Q: What are the two sequences?

A: The target is the phosphocarrier protein HPr from Collinsella: MLEFSHVLLGPEGLHARPVTCICSEAHLWKSSITVTLGGLSVNATDLMGLMGLMAKCGDELIVTVNGPDEEACCEAMRSVFDF

The starting nanobody, numbered sequentially, is: QVQLVESGGGLVQAGGSLRLSCAVSGRGARLLSAGWFRQAPGKEREFVAGISWSDGKPYVADSAKGRFTISRDNAKNSVYLQMDSLKPEDTALYYCAALFGGNDEVELIPFPGLYWGQGTQVTVSS

Folding the sequences together gives this model.
């Protein structure tokens, strides 16, 4: 199991464009990918769940990756969180 | 080809209700989730409500919580937005959005993608 955090930098927070990128990448991997804000957790393959986090600029997201390809998956997910 | 058809928009007085419908069709594609976004003139498109297709779990934006209810009909591949206690600030073009995933039988759609309808206008007068 691998984990990293990301603080949202953009004024629009976690809006549809970055969420689509996150969700698209998540679907390429066998690992389970969970995005957590505070006490709320959603699977990164659930686009509407990601939108429902309502994450805003300055919020810290925790990304948890667990699975057979978790090392490569985690590296790819880190690259997607550039916003 | 994926097709999203919205209906149910219109002009309504403040305090009123509307029900939006979105029929989602697509050959061979698997629907993963669907929802509603809206865009008022001069503003960014914003999330309103969404629903996960596998378990029907709903998500509603803070601005609509307690007033809007999202639901689905799995058999008809349709998603609905019940909008109650409408306010003038709810005036916007409402878009249905659907996320589709790949299917082993349909390798021609290898990547889940977010698809948008053309939008239905909701206008709330005071």
């Amino acid at each position: 199991m691998l984990e990293f955090s990301h603080v949202l930098l953009g004024p629009e927070g976690l809006h549809a464009r970055p969420v689509t990128c996150i969700c698209s990448e998540a679907h390429l991997w066998k690992s389970s990918i969970t995005v957590t804000l505070g006490g709320l957790s959603v699977n990164a393959t659930d686009l509407m769940g990601l939108m429902g986090l309502m994450a805003k600029c300055g919020d810290e997201l925790i990304v948890t990756v667990n699975g057979p390809d978790e090392e490569a998956c985690c590296e790819a997910m880190r690259s997607v969180f550039d916003f | 080809q994926v097709q999203l058809v919205e209906s149910g928009g219109g002009l309504v007085q403040a305090g009123g209700s509307l029900r939006l419908s979105c029929a989602v069709s697509g050959r061979g594609a698997r629907l993963l989730s669907a929802g509603w976004f809206r865009q008022a003139p001069g503003k960014e498109r914003e999330f309103v409500a969404g629903i996960s297709w596998s378990d029907g779990k709903p998500y509603v934006a803070d601005s609509a919580k307690g007033r809007f209810t999202i639901s689905r009909d799995n058999a008809k591949n349709s998603v609905y937005l019940q909008m109650d206690s409408l306010k003038p600030e709810d005036t916007a073009l409402y878009y249905c959005a659907a996320l589709f995933g790949g299917n082993d039988e349909v390798e021609l759609i290898p990547f889940p993608g977010l698809y948008w309808g053309q939008g239905t206008q909701v206008t709330v007068s005071s």

Structures and binding effects here are computational predictions, with no experimental measurements behind them.

Q: Where does the nanobody sit?

A: It covers two largely helical stretches of HPr, one including Ser24 and His27, the other running from loop residue Asp46 through Leu47, Met48 and Met51 to Met54. Each mutant is compared with the template, the best design so far, which is initially the starting nanobody.

Q: What do Y59Q and F111T do?

A: The binder's CDR2 Tyr59 hydrogen-bonds to HPr's Asp46 and lies against Met48, Gly49 and Gly52, while CDR3 Phe111 rests on Ser24. The pair is expected to hurt badly. No reliable pose emerges, perhaps because two broad aromatic surfaces disappear.

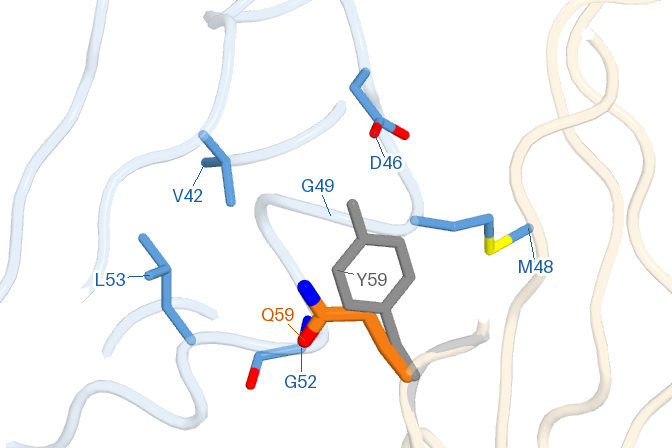
Y59Q, laid onto the template's pose near Asp46 and Met48, with the old side chain gray, the new orange and target residues blue. These views use one predicted model apiece and draw its polar contacts as dashes; only those that persist from model to model count as bonds in the text.

Q: What about L32H with S52T?

A: Leu32 in CDR1 grazes the target's His27, and Ser52 in CDR2 hydrogen-bonds to its Asp46. These changes are expected to hurt greatly, leaving the placement uncertain. Threonine keeps a hydroxyl, but its methyl might crowd that bond.

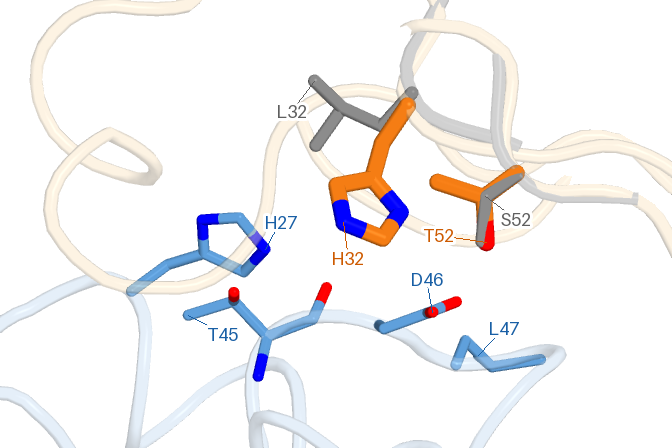
L32H and S52T, laid onto the template's pose near target His27 and Asp46.

Q: And A34Q with G50L?

A: Ala34 in CDR1 and Gly50 in CDR2 both brush HPr's Met48. This mutant is expected to hurt severely and has no dependable pose. Larger side chains may not fit here.

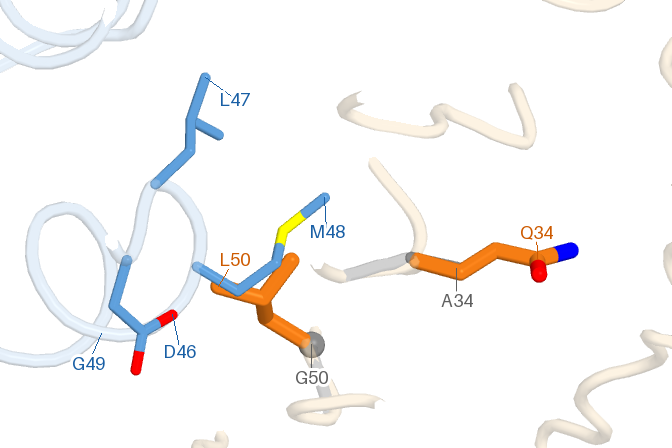
G50L and A34Q, laid onto the template's pose near target Met48.

Q: How does Y59S with F111Y fare?

A: The changes replace Tyr59, on the target's Asp46 and Met48, and Phe111, on its Ser24. They are expected to hurt badly, with no trustworthy pose. Position 111 stays aromatic, which casts suspicion on losing Tyr59, though neither change appears alone.

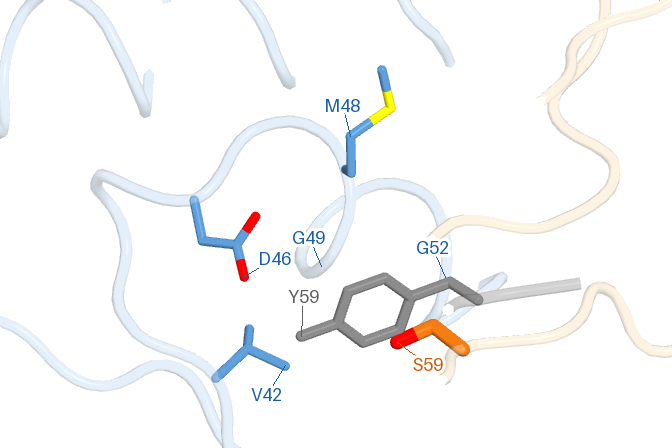
Y59S near target Asp46, Met48 and Gly49.

Q: What happens with S52R and F111D?

A: Ser52 bonds to HPr's Asp46, and Phe111 covers its Ser24. The combination is expected to hurt greatly. The pose is unresolved; arginine could complement Asp46, but aspartate puts a charge where a nonpolar ring lay.

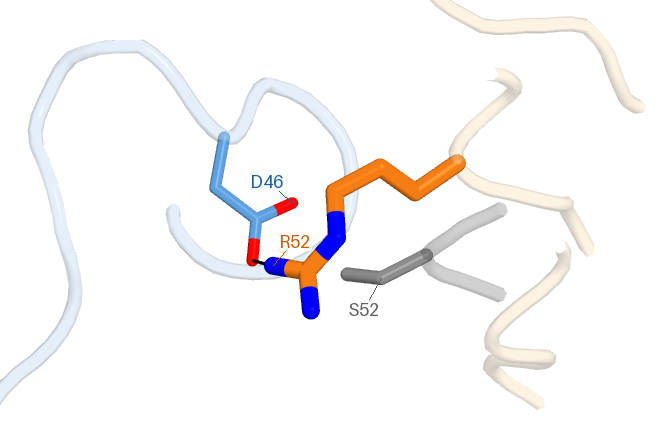
S52R beside target Asp46.

Q: And S52D with L114N?

A: Alongside Ser52, the partner of HPr's Asp46, this replaces CDR3 Leu114, which meets the target's Leu47. It is expected to hurt severely, and no credible pose results. Aspartate may repel Asp46, and polar asparagine is a poor match for leucine.

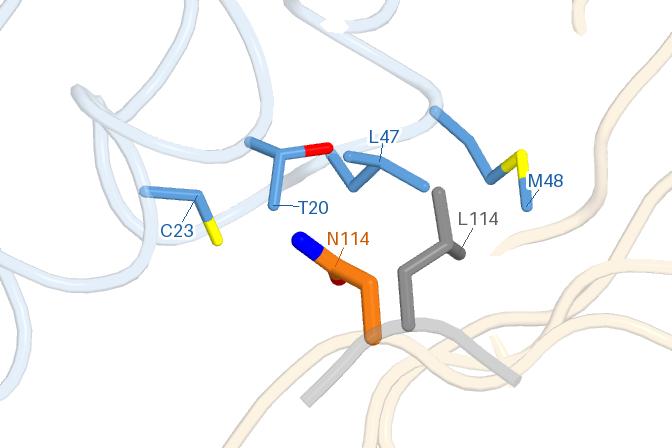
L114N near target Thr20 and Leu47.

Q: What do P58T and G113E do?

A: Neither Pro58 in CDR2 nor Gly113 in CDR3 touches HPr consistently. The pair is expected to help and becomes the template. The new residues make no lasting contact either, so contacts don't explain the gain.

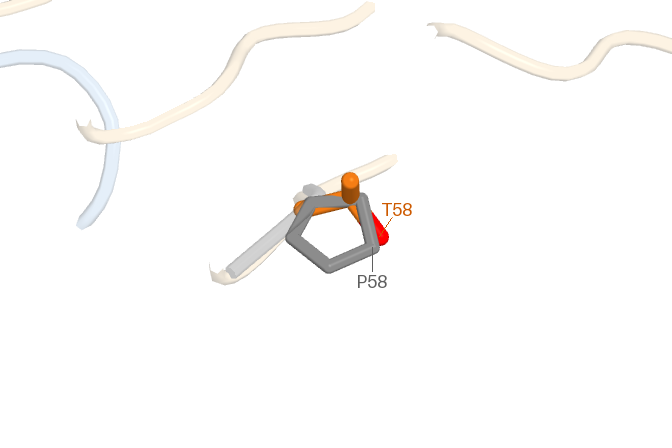
P58T, with no target residue close enough to draw.

Q: How about P110D with L114F?

A: CDR3 Pro110 skims the target's Ser24 and Leu28, and Leu114 leans on its Leu47. This is expected to hurt. Phe114 reaches both Leu47 and Met48, but Asp110 has no stable contact. Losing proline's rigidity or adding bulk at 114 may outweigh the extra packing.

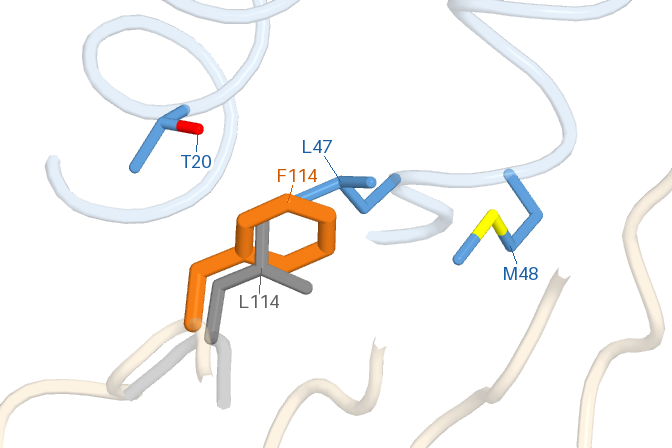
L114F near target Leu47 and Met48.

Q: And I51G with L114Y?

A: CDR2 Ile51 just reaches HPr's Met48, while Leu114 sits against its Leu47. The mutant is expected to hurt greatly and lacks a reliable pose. Glycine may loosen CDR2, or tyrosine may be too bulky.

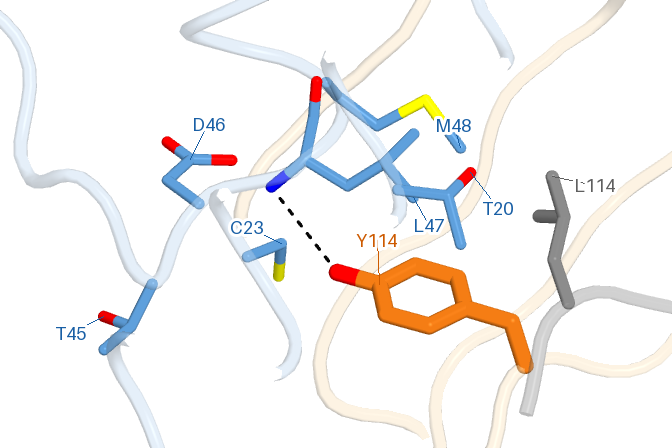
L114Y near target Thr20, Leu47 and Met48.

Q: What about A97V with P110L?

A: CDR3 Ala97 lightly touches the target's Met48, as Pro110 does its Ser24 and Leu28. Together the changes are expected to hurt badly, with no settled placement. Valine could crowd Met48, and proline may be shaping the loop.

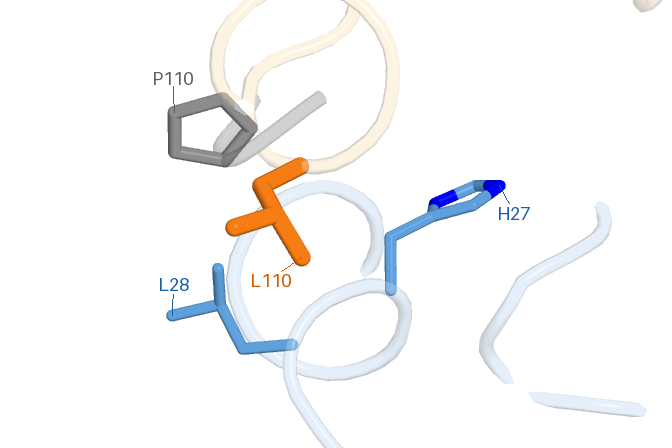
P110L near target His27 and Leu28.

Q: What comes of S52Y with A97W?

A: Ser52 bonds to HPr's Asp46, and Ala97 borders its Met48. These changes are expected to hurt severely. No convincing pose remains, plausibly because rigid rings overfill these spots.

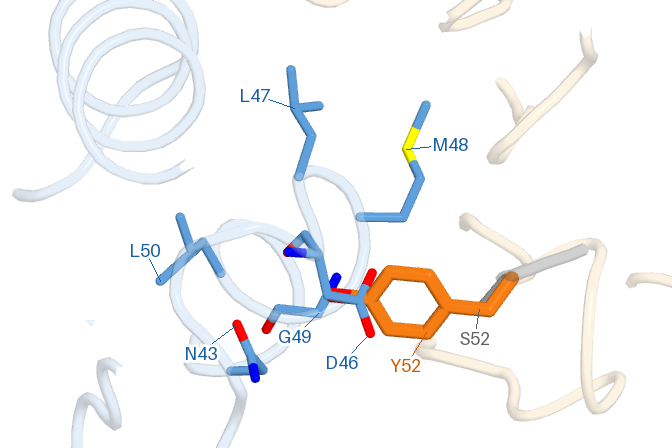
S52Y, laid onto the template's pose near target Asp46 and Met48.

Q: And G35A with F111S?

A: CDR1 Gly35 grazes the target's Met48, and Phe111 now only skims its Ser24. The pair is expected to hurt greatly, leaving the pose uncertain. Even a methyl might crowd Met48, though the lost ring could equally be responsible.

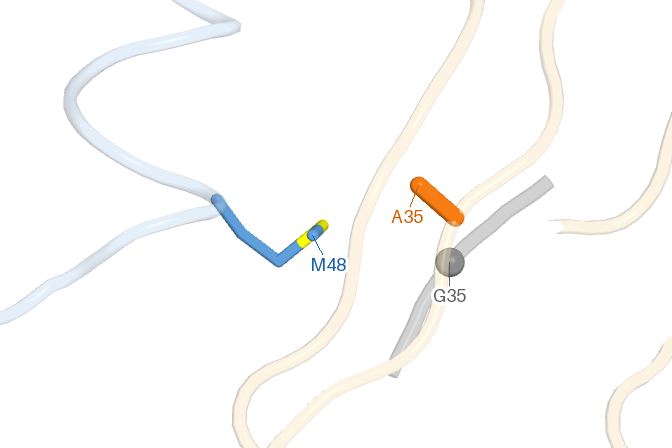
G35A beside target Met48.

Q: How does G35I with S52A fare?

A: Gly35 lies by HPr's Met48, and Ser52 bonds to its Asp46. This is expected to hurt badly, without a dependable pose. Isoleucine may take space Met48 needs, and alanine cannot supply serine's hydrogen bond.

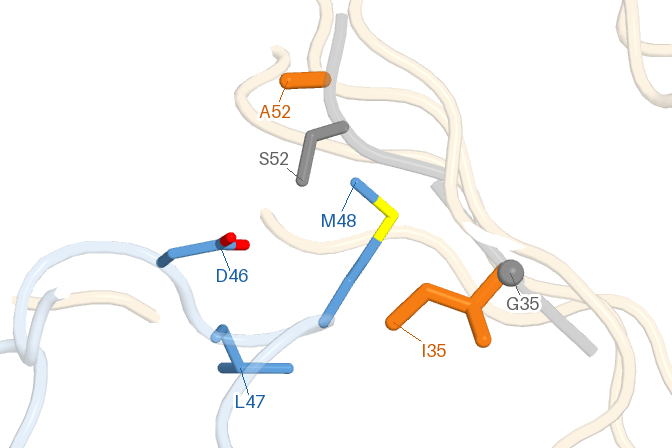
G35I and S52A near target Asp46 and Met48.

Q: What does L99F do?

A: CDR3 Leu99 rests against the target's Leu47. The change is expected to help and joins the template. Phe99 keeps Leu47 and adds Cys23 and His27, so its ring probably fills a hollow between the two helical stretches.

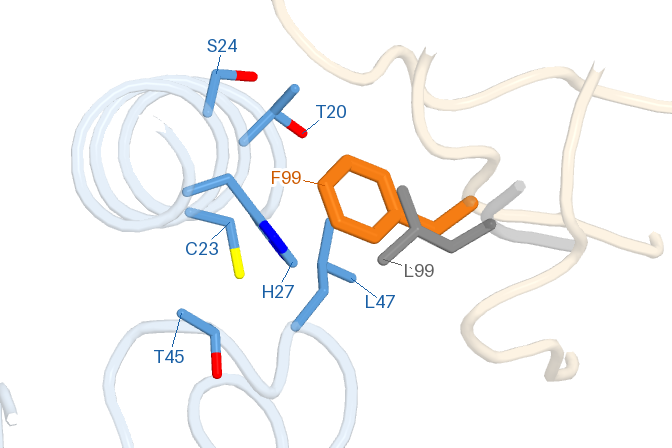
L99F among target Cys23, His27 and Leu47.

Q: What about L32F with G35Q?

A: Leu32 now presses on HPr's His27, while Gly35 brushes its Met48. The mutant is expected to hurt severely and yields no trustworthy pose. Every replacement of Gly35 fares poorly, suggesting tight space, although each comes with another change.

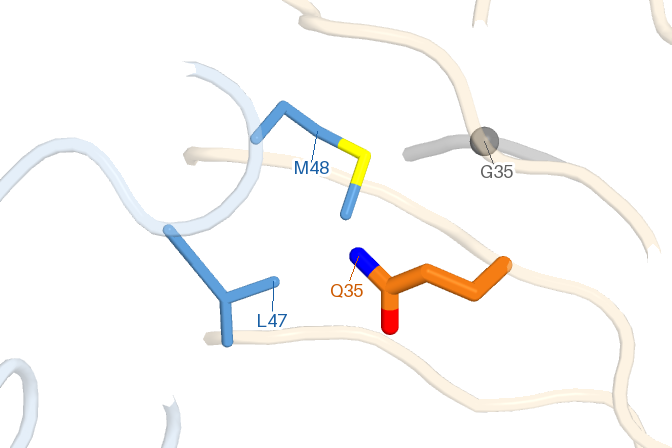
G35Q near target Leu47 and Met48.

Q: And G50S with F99V?

A: Gly50 borders the target's Met48, and Phe99 spans its Cys23, His27 and Leu47. These changes are expected to hurt greatly, with the placement unresolved. Valine is probably too short to bridge that gap, and serine may crowd Met48.

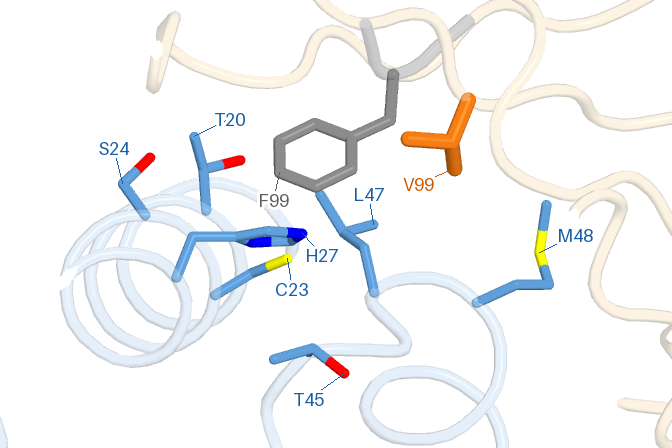
F99V near target Cys23, His27 and Leu47.

Q: What happens with S52R and F100L?

A: Ser52 hydrogen-bonds to HPr's Asp46, while CDR3 Phe100 has no consistent contact. The pair is expected to help and becomes the template. Arg52 forms a salt bridge with Asp46, Leu100 makes no lasting contact, and Leu114 gains the target's Thr20. Charge pairing is a plausible reason, though S52R is not isolated. Its earlier failure may reflect F111D or the different template.

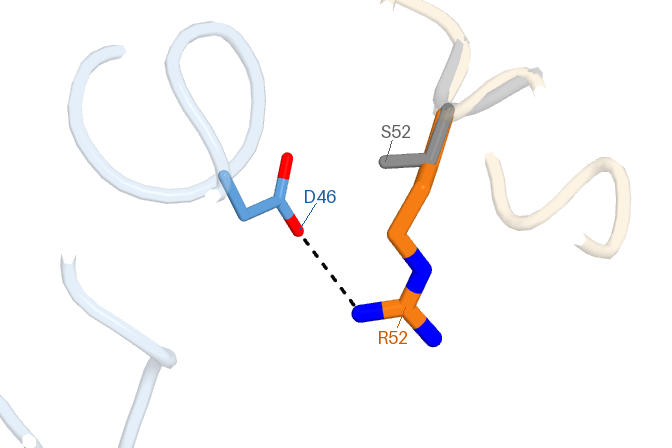
S52R beside target Asp46.

Q: And D104T with E105P?

A: CDR3 Asp104 and Glu105 have no regular contact with HPr. The changes are expected to make little difference, so the template stays. Their replacements also lack stable contacts, which may be why.

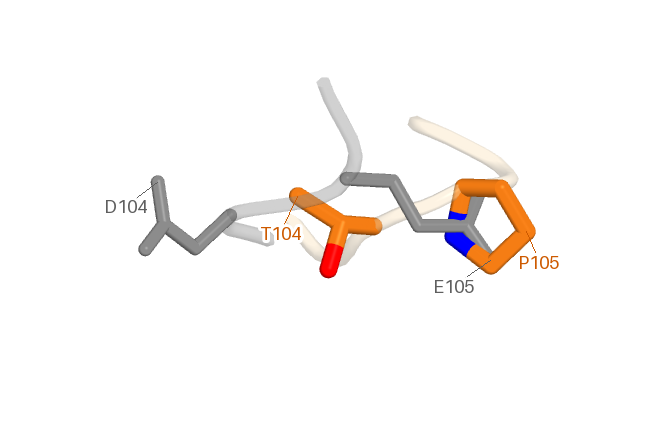
D104T and E105P, with the old binder laid onto the new pose and no target residue close enough to draw.

Q: Which design is best overall?

A: The one carrying S52R, P58T, L99F, F100L and G113E, predicted to bind far better than the start, with a confidently modelled interface: QVQLVESGGGLVQAGGSLRLSCAVSGRGARLLSAGWFRQAPGKEREFVAGIRWSDGKTYVADSAKGRFTISRDNAKNSVYLQMDSLKPEDTALYYCAAFLGGNDEVELIPFPELYWGQGTQVTVSS

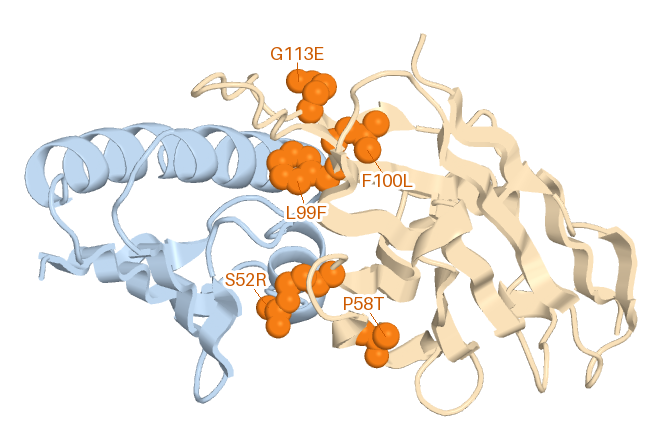
The final complex, target pale blue and binder pale orange, with changed side chains as orange spheres.

Q: What does this target want from a binder?

A: The predictions favor polar partners for HPr's Asp46: a salt bridge from Arg52 and a hydrogen bond from Tyr59, whose ring also covers Met48 and Gly49. Elsewhere they favor mostly nonpolar packing. The binder's Phe99 bridges Cys23, His27 and Leu47; its Phe111 and Pro112 cover Ser24; and its Leu114 meets Thr20 and Leu47. Framework Phe37 and Phe47 enclose HPr's Met51.

They also favor keeping binder positions 34, 35, 50 and 97 small around the target's Met48, and retaining Pro110. Changes to avoid include an acid facing Asp46, losing the rings at 59, 99 or 111, and polar or bulkier residues at 114. These cautions come from paired changes, so the blame on any single one remains an inference.